Nanobody design against a Bathyarchaeota pyridoxamine 5'-phosphate oxidase domain protein

A tryptophan in a loop just past a helix marks this site on the pyridoxamine 5'-phosphate oxidase N-terminal domain-containing protein from a Candidatus Bathyarchaeota archaeon. The binder was a 117-residue nanobody (VHH), numbered sequentially along its chain. All structures were computer models, and the effects on binding were predicted from them, not measured.

Target sequence: MVSLREVINKFGTLSHVVLATVEGTKPRLRPMTLVRHGASFFFATGSEANKVKQLESNPQVEIILQWKEEPNNGYIRLDGKAVRETNKETVADLYERFEYLSKLWKGPDDPTLVVYRVEARNYDYMKPGEWASIKIG

Starting nanobody: DVQLVESGGGVVQPGGSLRLSCVASGYTSSIVSMGWYRQAPGKEREKVAHIYGGGGTEYADSAKGRFTISRDESKNTVYLQMNSLRPEDTAAYYCRAFTGPPFRSYWGQGTLVTVSS

Modelled complex:
């Protein structure tokens, strides 16, 4: 049996994922860096990015983490919402904790830095070697 | 993927000026910030200047007041204006670009700057 803790731990504190958003009725995808802070996942992006406009219209997201492992690759799909993180202390904490942000933006109050909090609804885990995924959450 | 090509290096007398350029190509829409680094013979590579996604800049102490980093409107080209050059500024100068998301960094192949009389 796979626990929610085991699934969340597969992401770790920083992972490379693919983020799906919605533009009208069309799906849109792109690579993302996803970070965990406390009980929540977050990602950062530039204020001019198309995903920002998309999320302002429709916060529904799906995120996939995948990795190579024998005999088959594994993956986890996270279904939920991405909402803009407006708490300045939280943004500052993320900025201080995740060094890569300081390579991109000068400070947590940089006007082009936008942080989203991911509110997970469900996880769908395809364990390596299995033929059907398991819903968790 | 991003490719970076530097130009503008050369030989100059102390007190002189040079303007370095770095042109990005490939998946340049992912670039958020860019910077200049240098490596003198026998020394470790060090940051010289950086320009952030929001336009803010940062300089090493050795560059403050003499060097200016700037970026063109397309954000695909970064410049380093180097004034009041000193022999200590002799180094290979490298452009670096940071993407996000996903977070990655890329280096150019470098351009040589020699300051000697």

That tryptophan, the target's Trp105, lay between Lys103 and Leu104 on the helix and Lys106 in the loop. In the starting model, the binder's CDR1 and CDR2 gripped this stretch, with Ser33 and His50 hydrogen-bonded to the backbone of the target's Lys103. CDR3 ran from the helix to a strand carrying the target's Pro31, Met32 and Thr33. Each trial made replacements in the incumbent, the best design up to that point.

Trial 1. T57N, in CDR2, left predicted binding about the same. The backbone of the binder's Thr57 had hydrogen-bonded to the target's Lys106, whereas asparagine only grazed that lysine. The bond appeared to be dispensable, and the starting design remained the incumbent.

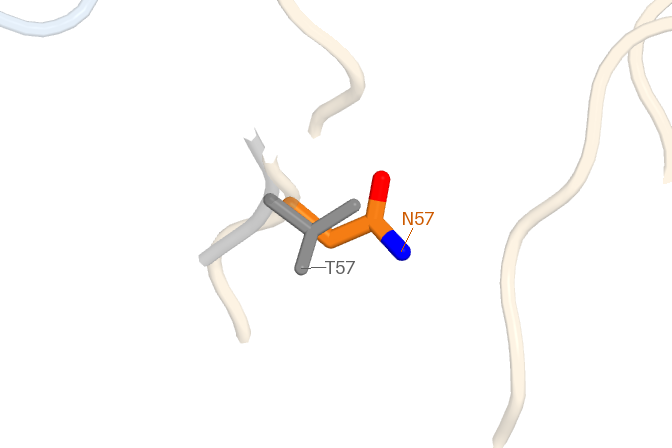
T57N, with no target residue near enough to draw; in the close-ups the old side chain is gray, the new one orange and target residues blue. The close-ups each come from a single predicted structure, whose polar contacts are dashed; some don't hold up in repeat predictions, and the text doesn't count them.

Trial 2. With V32R in CDR1, the design was neither a better nor a poorer predicted binder. Valine had rested against the target's Leu104 and Trp105, and arginine kept only Leu104. The binder's Gly53 and Gly54 lost their backbone hydrogen bonds to the target's Leu104 and Thr112, while its Tyr52 gained a bond to the target's Ser102 backbone and contact with Leu104. These shifts may have cancelled out. Valine was kept.

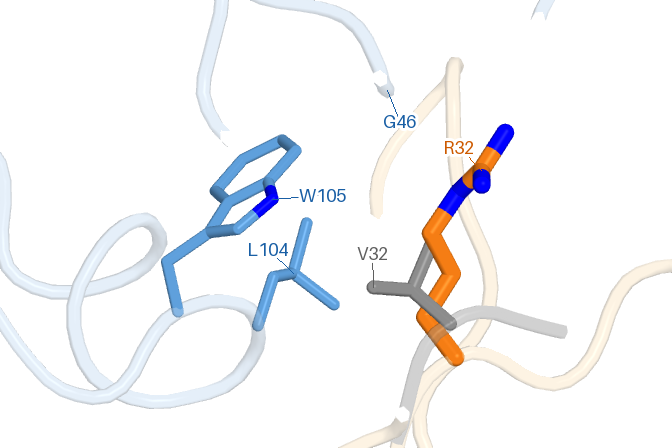
V32R beside the target's Gly46, Leu104 and Trp105.

Trial 3. F98Y+P102R+F103A, all in CDR3, gave a far better predicted binder. At binder position 98, tyrosine kept phenylalanine's contact with the target's Lys103 but not with Leu104. Arg102 gave up proline's contact with the target's Pro31 to lie against and hydrogen-bond with His16. Ala103, though much smaller than phenylalanine, still touched the target's Tyr100, Lys103 and Leu104. The backbone bond to the target's Thr33 passed from binder position 103 to Pro101, which also picked up the target's Pro31. The loop may have settled more comfortably without the bulky ring, but no single replacement could be credited. This variant became the incumbent.

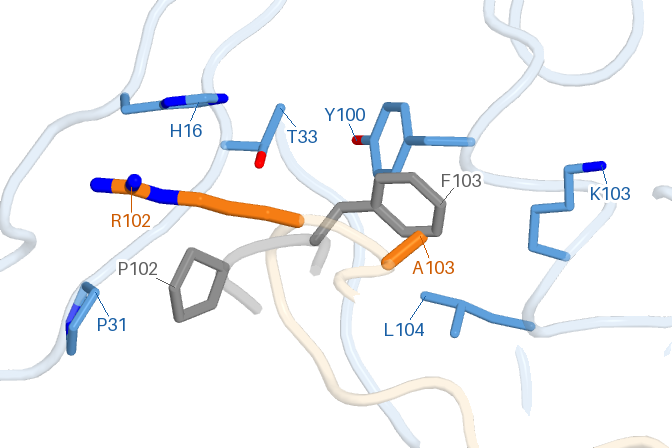
F103A and P102R among the target's His16, Pro31, Thr33, Tyr100, Lys103 and Leu104.

Trial 4. H50Y+Y52Q+R102M made a far poorer predicted binder and was discarded. The variant could not be placed reliably on the target, so its contacts were unknown. It had given up the binder's His50, bonded to the target's Lys103 backbone, the Tyr52 ring that covered Lys103, Trp105 and Lys106, and the Arg102 that reached His16. Any of these changes could have mattered.

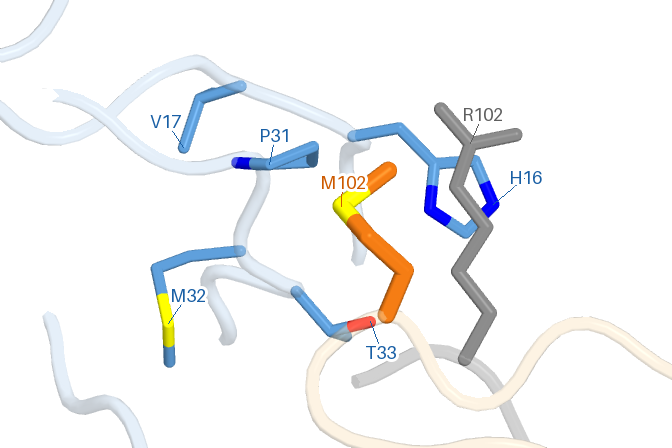
R102M with the target's His16, Val17, Pro31, Met32 and Thr33.

Trial 5. After S33E+A103R, the design was a much poorer predicted binder, with no dependable model of the complex. The binder's Ser33 in CDR1 had bonded to the target's Lys103 backbone, and its Ala103 had sat against the helix. Long, charged side chains probably fitted badly in one or both of these close quarters. The incumbent stood.

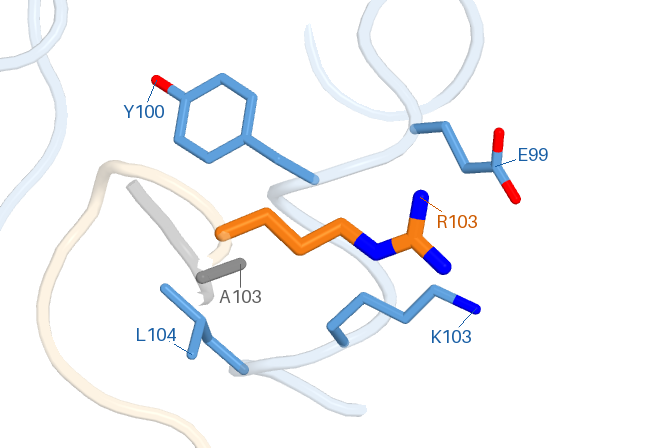
A103R, laid onto the earlier design's pose, near the target's Glu99, Tyr100, Lys103 and Leu104.

Trial 6. S33I+Y52E+G56A produced a far poorer predicted binder whose position on the target was uncertain. Isoleucine lacks the hydroxyl of the binder's Ser33, and glutamate cannot supply the broad surface of Tyr52, even if its charge might seem to suit the target's lysines. The binder's Gly56 had only brushed the target's Lys106. The effects could not be separated, and none of the replacements was kept.

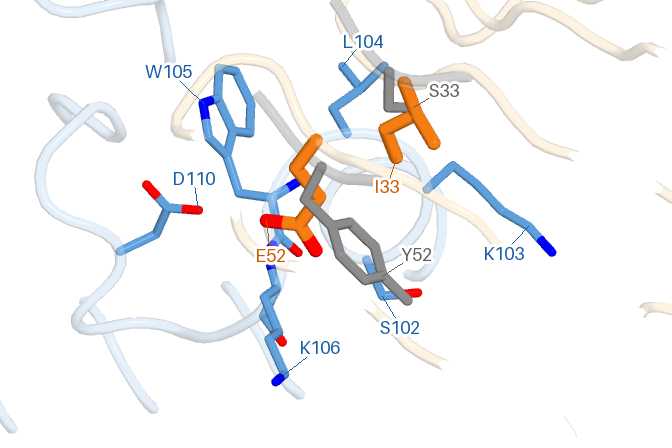
Y52E and S33I, laid onto the earlier design's pose, along the target's Ser102 to Lys106 and Asp110.

Trial 7. G100Y, in CDR3, yielded a better predicted binder. Glycine had hardly reached the target's Leu104. The new tyrosine nestled against the target's Met32, Ala44, Thr45 and Trp105 and hydrogen-bonded to the Ala44 backbone, although the binder's Val32 lost touch with Trp105. The ring apparently filled vacant, largely nonpolar space while finding a polar partner there. The variant took over as incumbent.

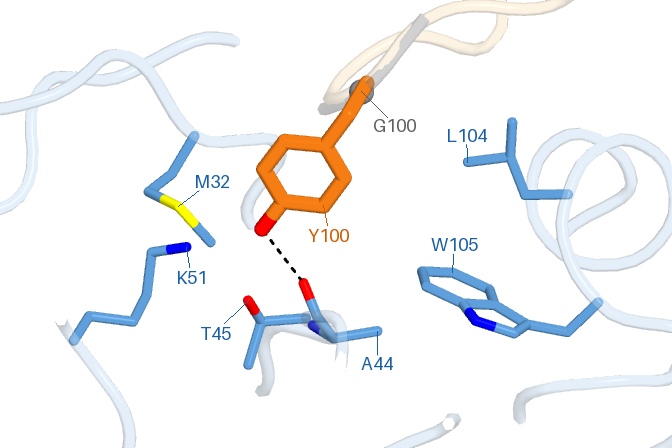
G100Y amid the target's Met32, Ala44, Thr45, Lys51, Leu104 and Trp105.

Trial 8. V32H+G56S+P101Y resulted in a far poorer predicted binder. The binder's His32 added hydrogen bonds to the target's Trp105 and Thr112, and Ser56 stayed marginal. Tyr101 preserved proline's contacts with the target's Pro31, Met32 and Thr33 and added backbone pairing with Thr33. The binder's Gly53 and Gly54 lost their backbone bonds, but that had been tolerated in trial 2, so the contacts did not explain the drop. Loss of proline's rigidity was one possibility. The incumbent was retained.

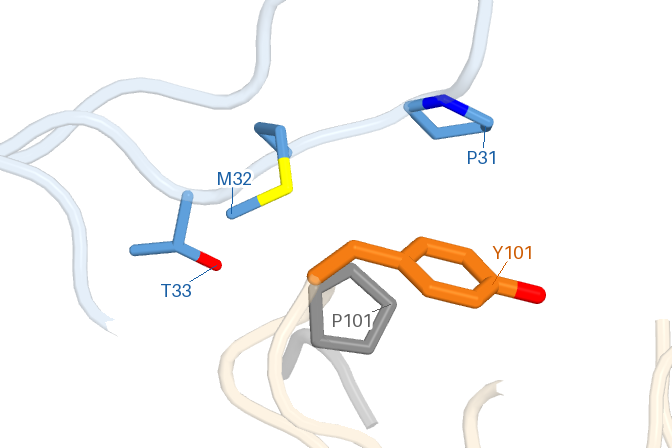
P101Y against the target's Pro31, Met32 and Thr33.

Trial 9. The CDR2 pair Y52R+G53S was a much poorer predicted binder and was set aside. The nanobody shifted on the target. Its Arg52 bonded to the target's Ser102 backbone and lay along Lys103, Leu104 and Lys106, but missed Trp105, which tyrosine had touched. Ser53 lost glycine's backbone pairing with the target's Leu104, and the backbone bonds from binder positions 54 and 57 also went. The binder's Arg96 gained a salt bridge to the target's Glu99, but its Lys47 came close to the like-charged Lys103. Extra positive charge may have suited this lysine-bearing patch poorly.

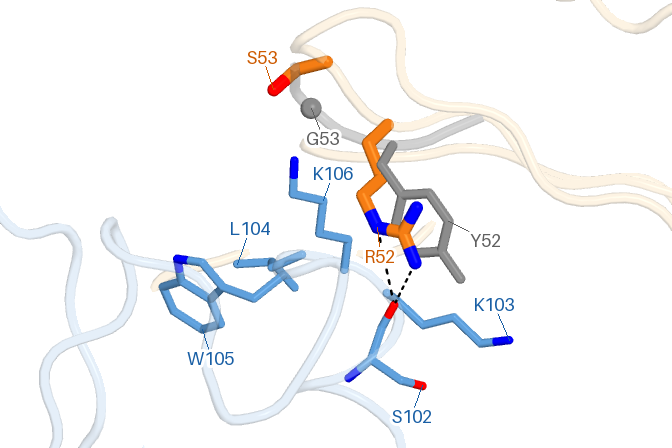
Y52R and G53S, with the old binder laid onto the new pose, beside the target's Ser102 to Lys106.

Trial 10. G53L made no real difference to predicted binding. Leucine found no lasting contact, the backbone pairing with the target's Leu104 disappeared, and the binder's Gly54 released the target's Thr112. As in trial 2, these bonds could be lost at little apparent cost. The incumbent kept its glycine.

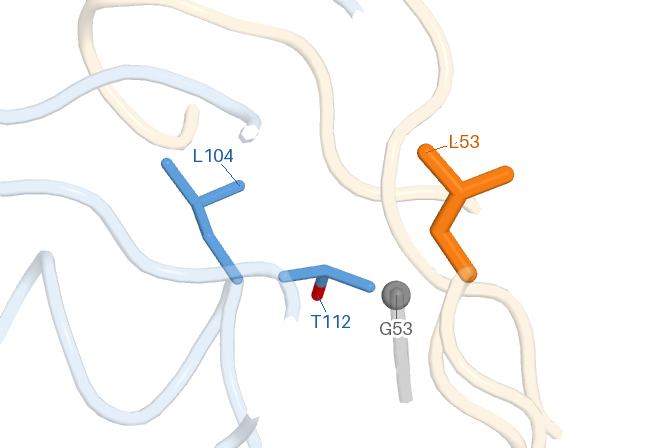
G53L near the target's Leu104 and Thr112.

Trial 11. Combining G53A+R102F gave a better predicted binder, which became the incumbent. The binder's Ala53 held the backbone pairing with the target's Leu104 and added contact with Trp105. Arg102 had by then only been leaning on the target's His16, whereas phenylalanine covered His16, Pro31 and Met32. The bond from the binder's Gly54 to the target's Thr112 was lost. Both replacements added nonpolar contact, a plausible source of the gain, though neither was tested alone.

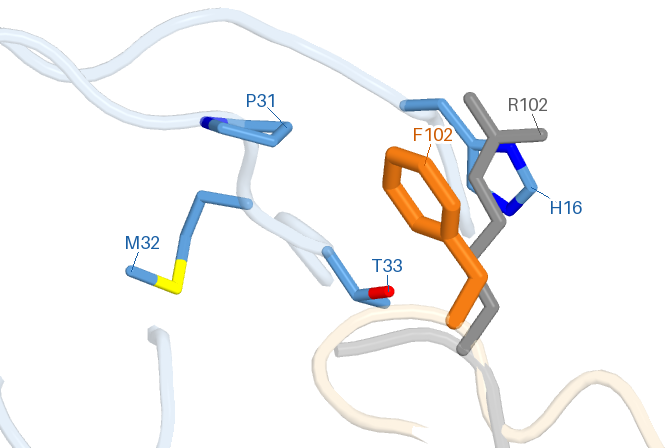
R102F with the target's His16, Pro31, Met32 and Thr33.

Trial 12. T57K was about as good a predicted binder as the incumbent and was not adopted. Like threonine, the binder's Lys57 used its backbone to bond with the target's Lys106. Together with trial 1, this suggested that the side chain there mattered little.

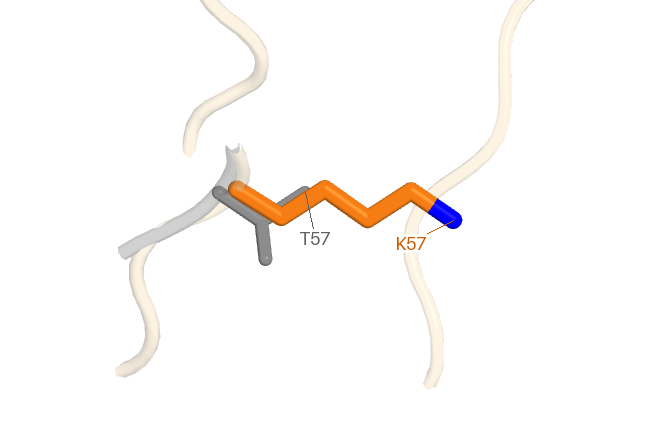
T57K, with no target residue close enough to be shown.

Trial 13. A103M made the design a poorer predicted binder. Alanine had touched the target's Tyr100, Lys103 and Leu104, while methionine kept Tyr100 and reached toward Thr33 and Phe98 instead. Despite some new contacts with the helix, the binder's Tyr100 lost the target's Thr45, and its Phe102 lost His16 and Met32. The longer side chain seemed to nudge CDR3 away from the strands, so alanine stayed.

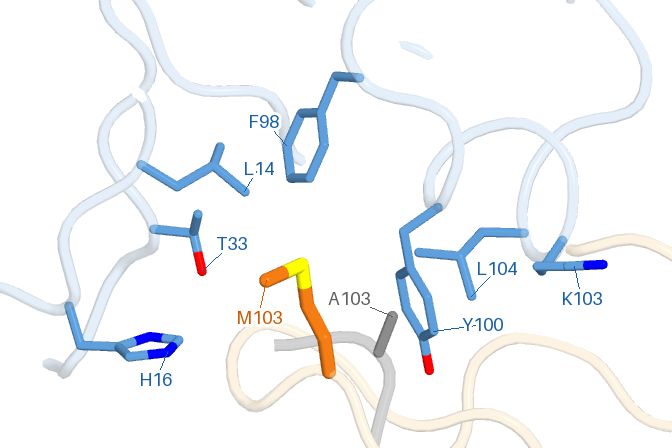
A103M among the target's Leu14, His16, Thr33, Phe98, Tyr100, Lys103 and Leu104.

Trial 14. S33K+A53V+Y98Q gave a far poorer predicted binder, for which no trustworthy complex emerged. Lysine replaced the small serine bonded to the target's Lys103 backbone, valine added branching beside Leu104 and Trp105, and glutamine removed a ring that had lain on Lys103 and Leu104. Crowding or lost packing could have been responsible. The incumbent was unchanged.

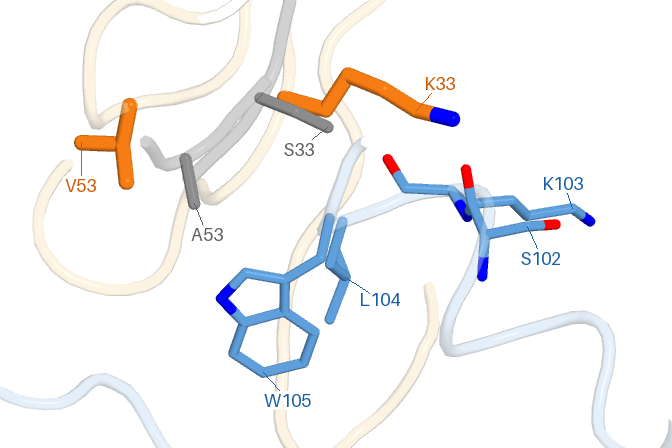
A53V and S33K, laid onto the earlier design's pose, beside the target's Ser102, Lys103, Leu104 and Trp105.

Trial 15. With V32G+Y52R+F102Y, the nanobody was a poorer predicted binder. Gly32 kept little of valine's contact with the target's Leu104. Arg52 again bonded to the target's Ser102 backbone without reaching Trp105, and the binder's Lys47 again approached the target's Lys103. Tyr102 retained phenylalanine's contacts and added a bond to the target's Val17 backbone, but binder positions 53 and 57 lost their backbone bonds. The echo of trial 9 cast suspicion on Y52R without isolating it. Nothing was carried forward.

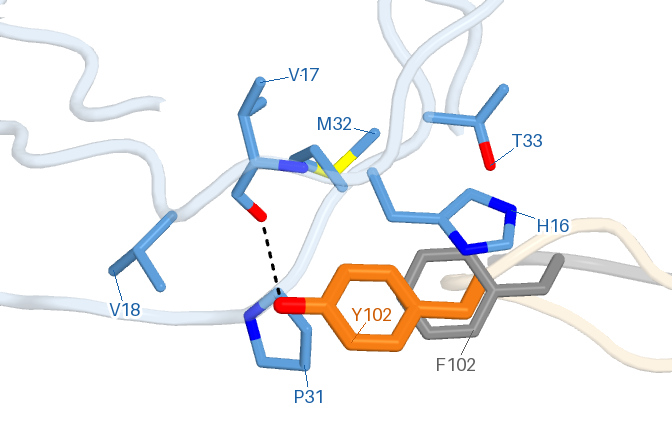
F102Y with the target's His16, Val17, Val18, Pro31, Met32 and Thr33.

Trial 16. G54L, in CDR2, led to a poorer predicted binder and was dropped. Glycine had skimmed the target's Asp110 and Thr112. Leucine pressed against Thr112, and the binder's Ala53 lost its backbone pairing with the target's Leu104. Since similar losses had been tolerated earlier, the contacts were an incomplete explanation; the loop may have needed glycine's flexibility.

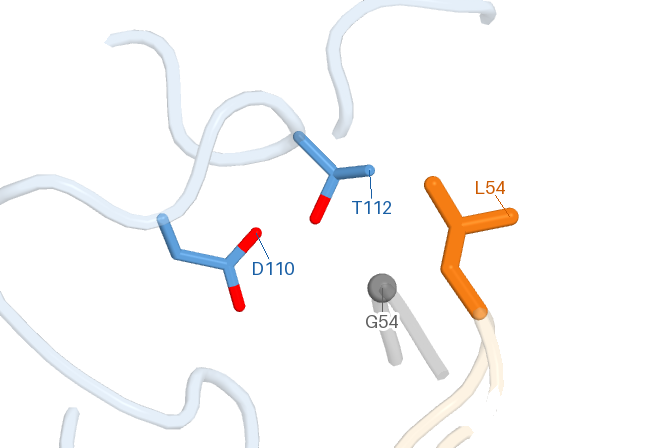
G54L next to the target's Asp110 and Thr112.

The best design overall came from trial 11 and carried G53A+F98Y+G100Y+P102F+F103A relative to the start. It was a far better predicted binder than the starting nanobody, with a confidently modelled interface.

Final nanobody: DVQLVESGGGVVQPGGSLRLSCVASGYTSSIVSMGWYRQAPGKEREKVAHIYAGGGTEYADSAKGRFTISRDESKNTVYLQMNSLRPEDTAAYYCRAYTYPFARSYWGQGTLVTVSS

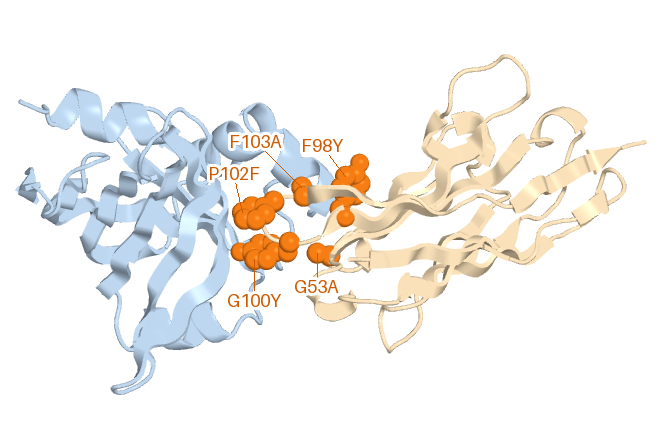
The whole final complex, with the target pale blue, the binder pale orange and side chains that differ from the start as orange spheres.

The predictions favored a binder that held the target's Lys103 to Lys106 stretch while spreading aromatic CDR3 side chains over the neighbouring strands. The clearest preferences were tyrosine at binder position 100, reaching the target's Met32, Ala44, Thr45 and Trp105, and a small alanine at binder position 103, against the helix. Support for the binder's Phe102 over the target's His16, Pro31 and Met32, and for its Ala53 and Tyr98, came only from combined replacements.

The binder's Ser33 and His50 supplied hydrogen bonds to the target's Lys103 backbone, its Tyr52 a broad ring along that stretch, and its Pro101 contact with the strand. Every variant that altered any of them was a poorer predicted binder, though always with other replacements present. Binder positions 32 and 57 tolerated the single replacements tried. The predictions argued against bulk at binder positions 54 and 103 and, less directly, against charged side chains at 33 and 52. Added hydrogen bonds were no guarantee of better predicted binding.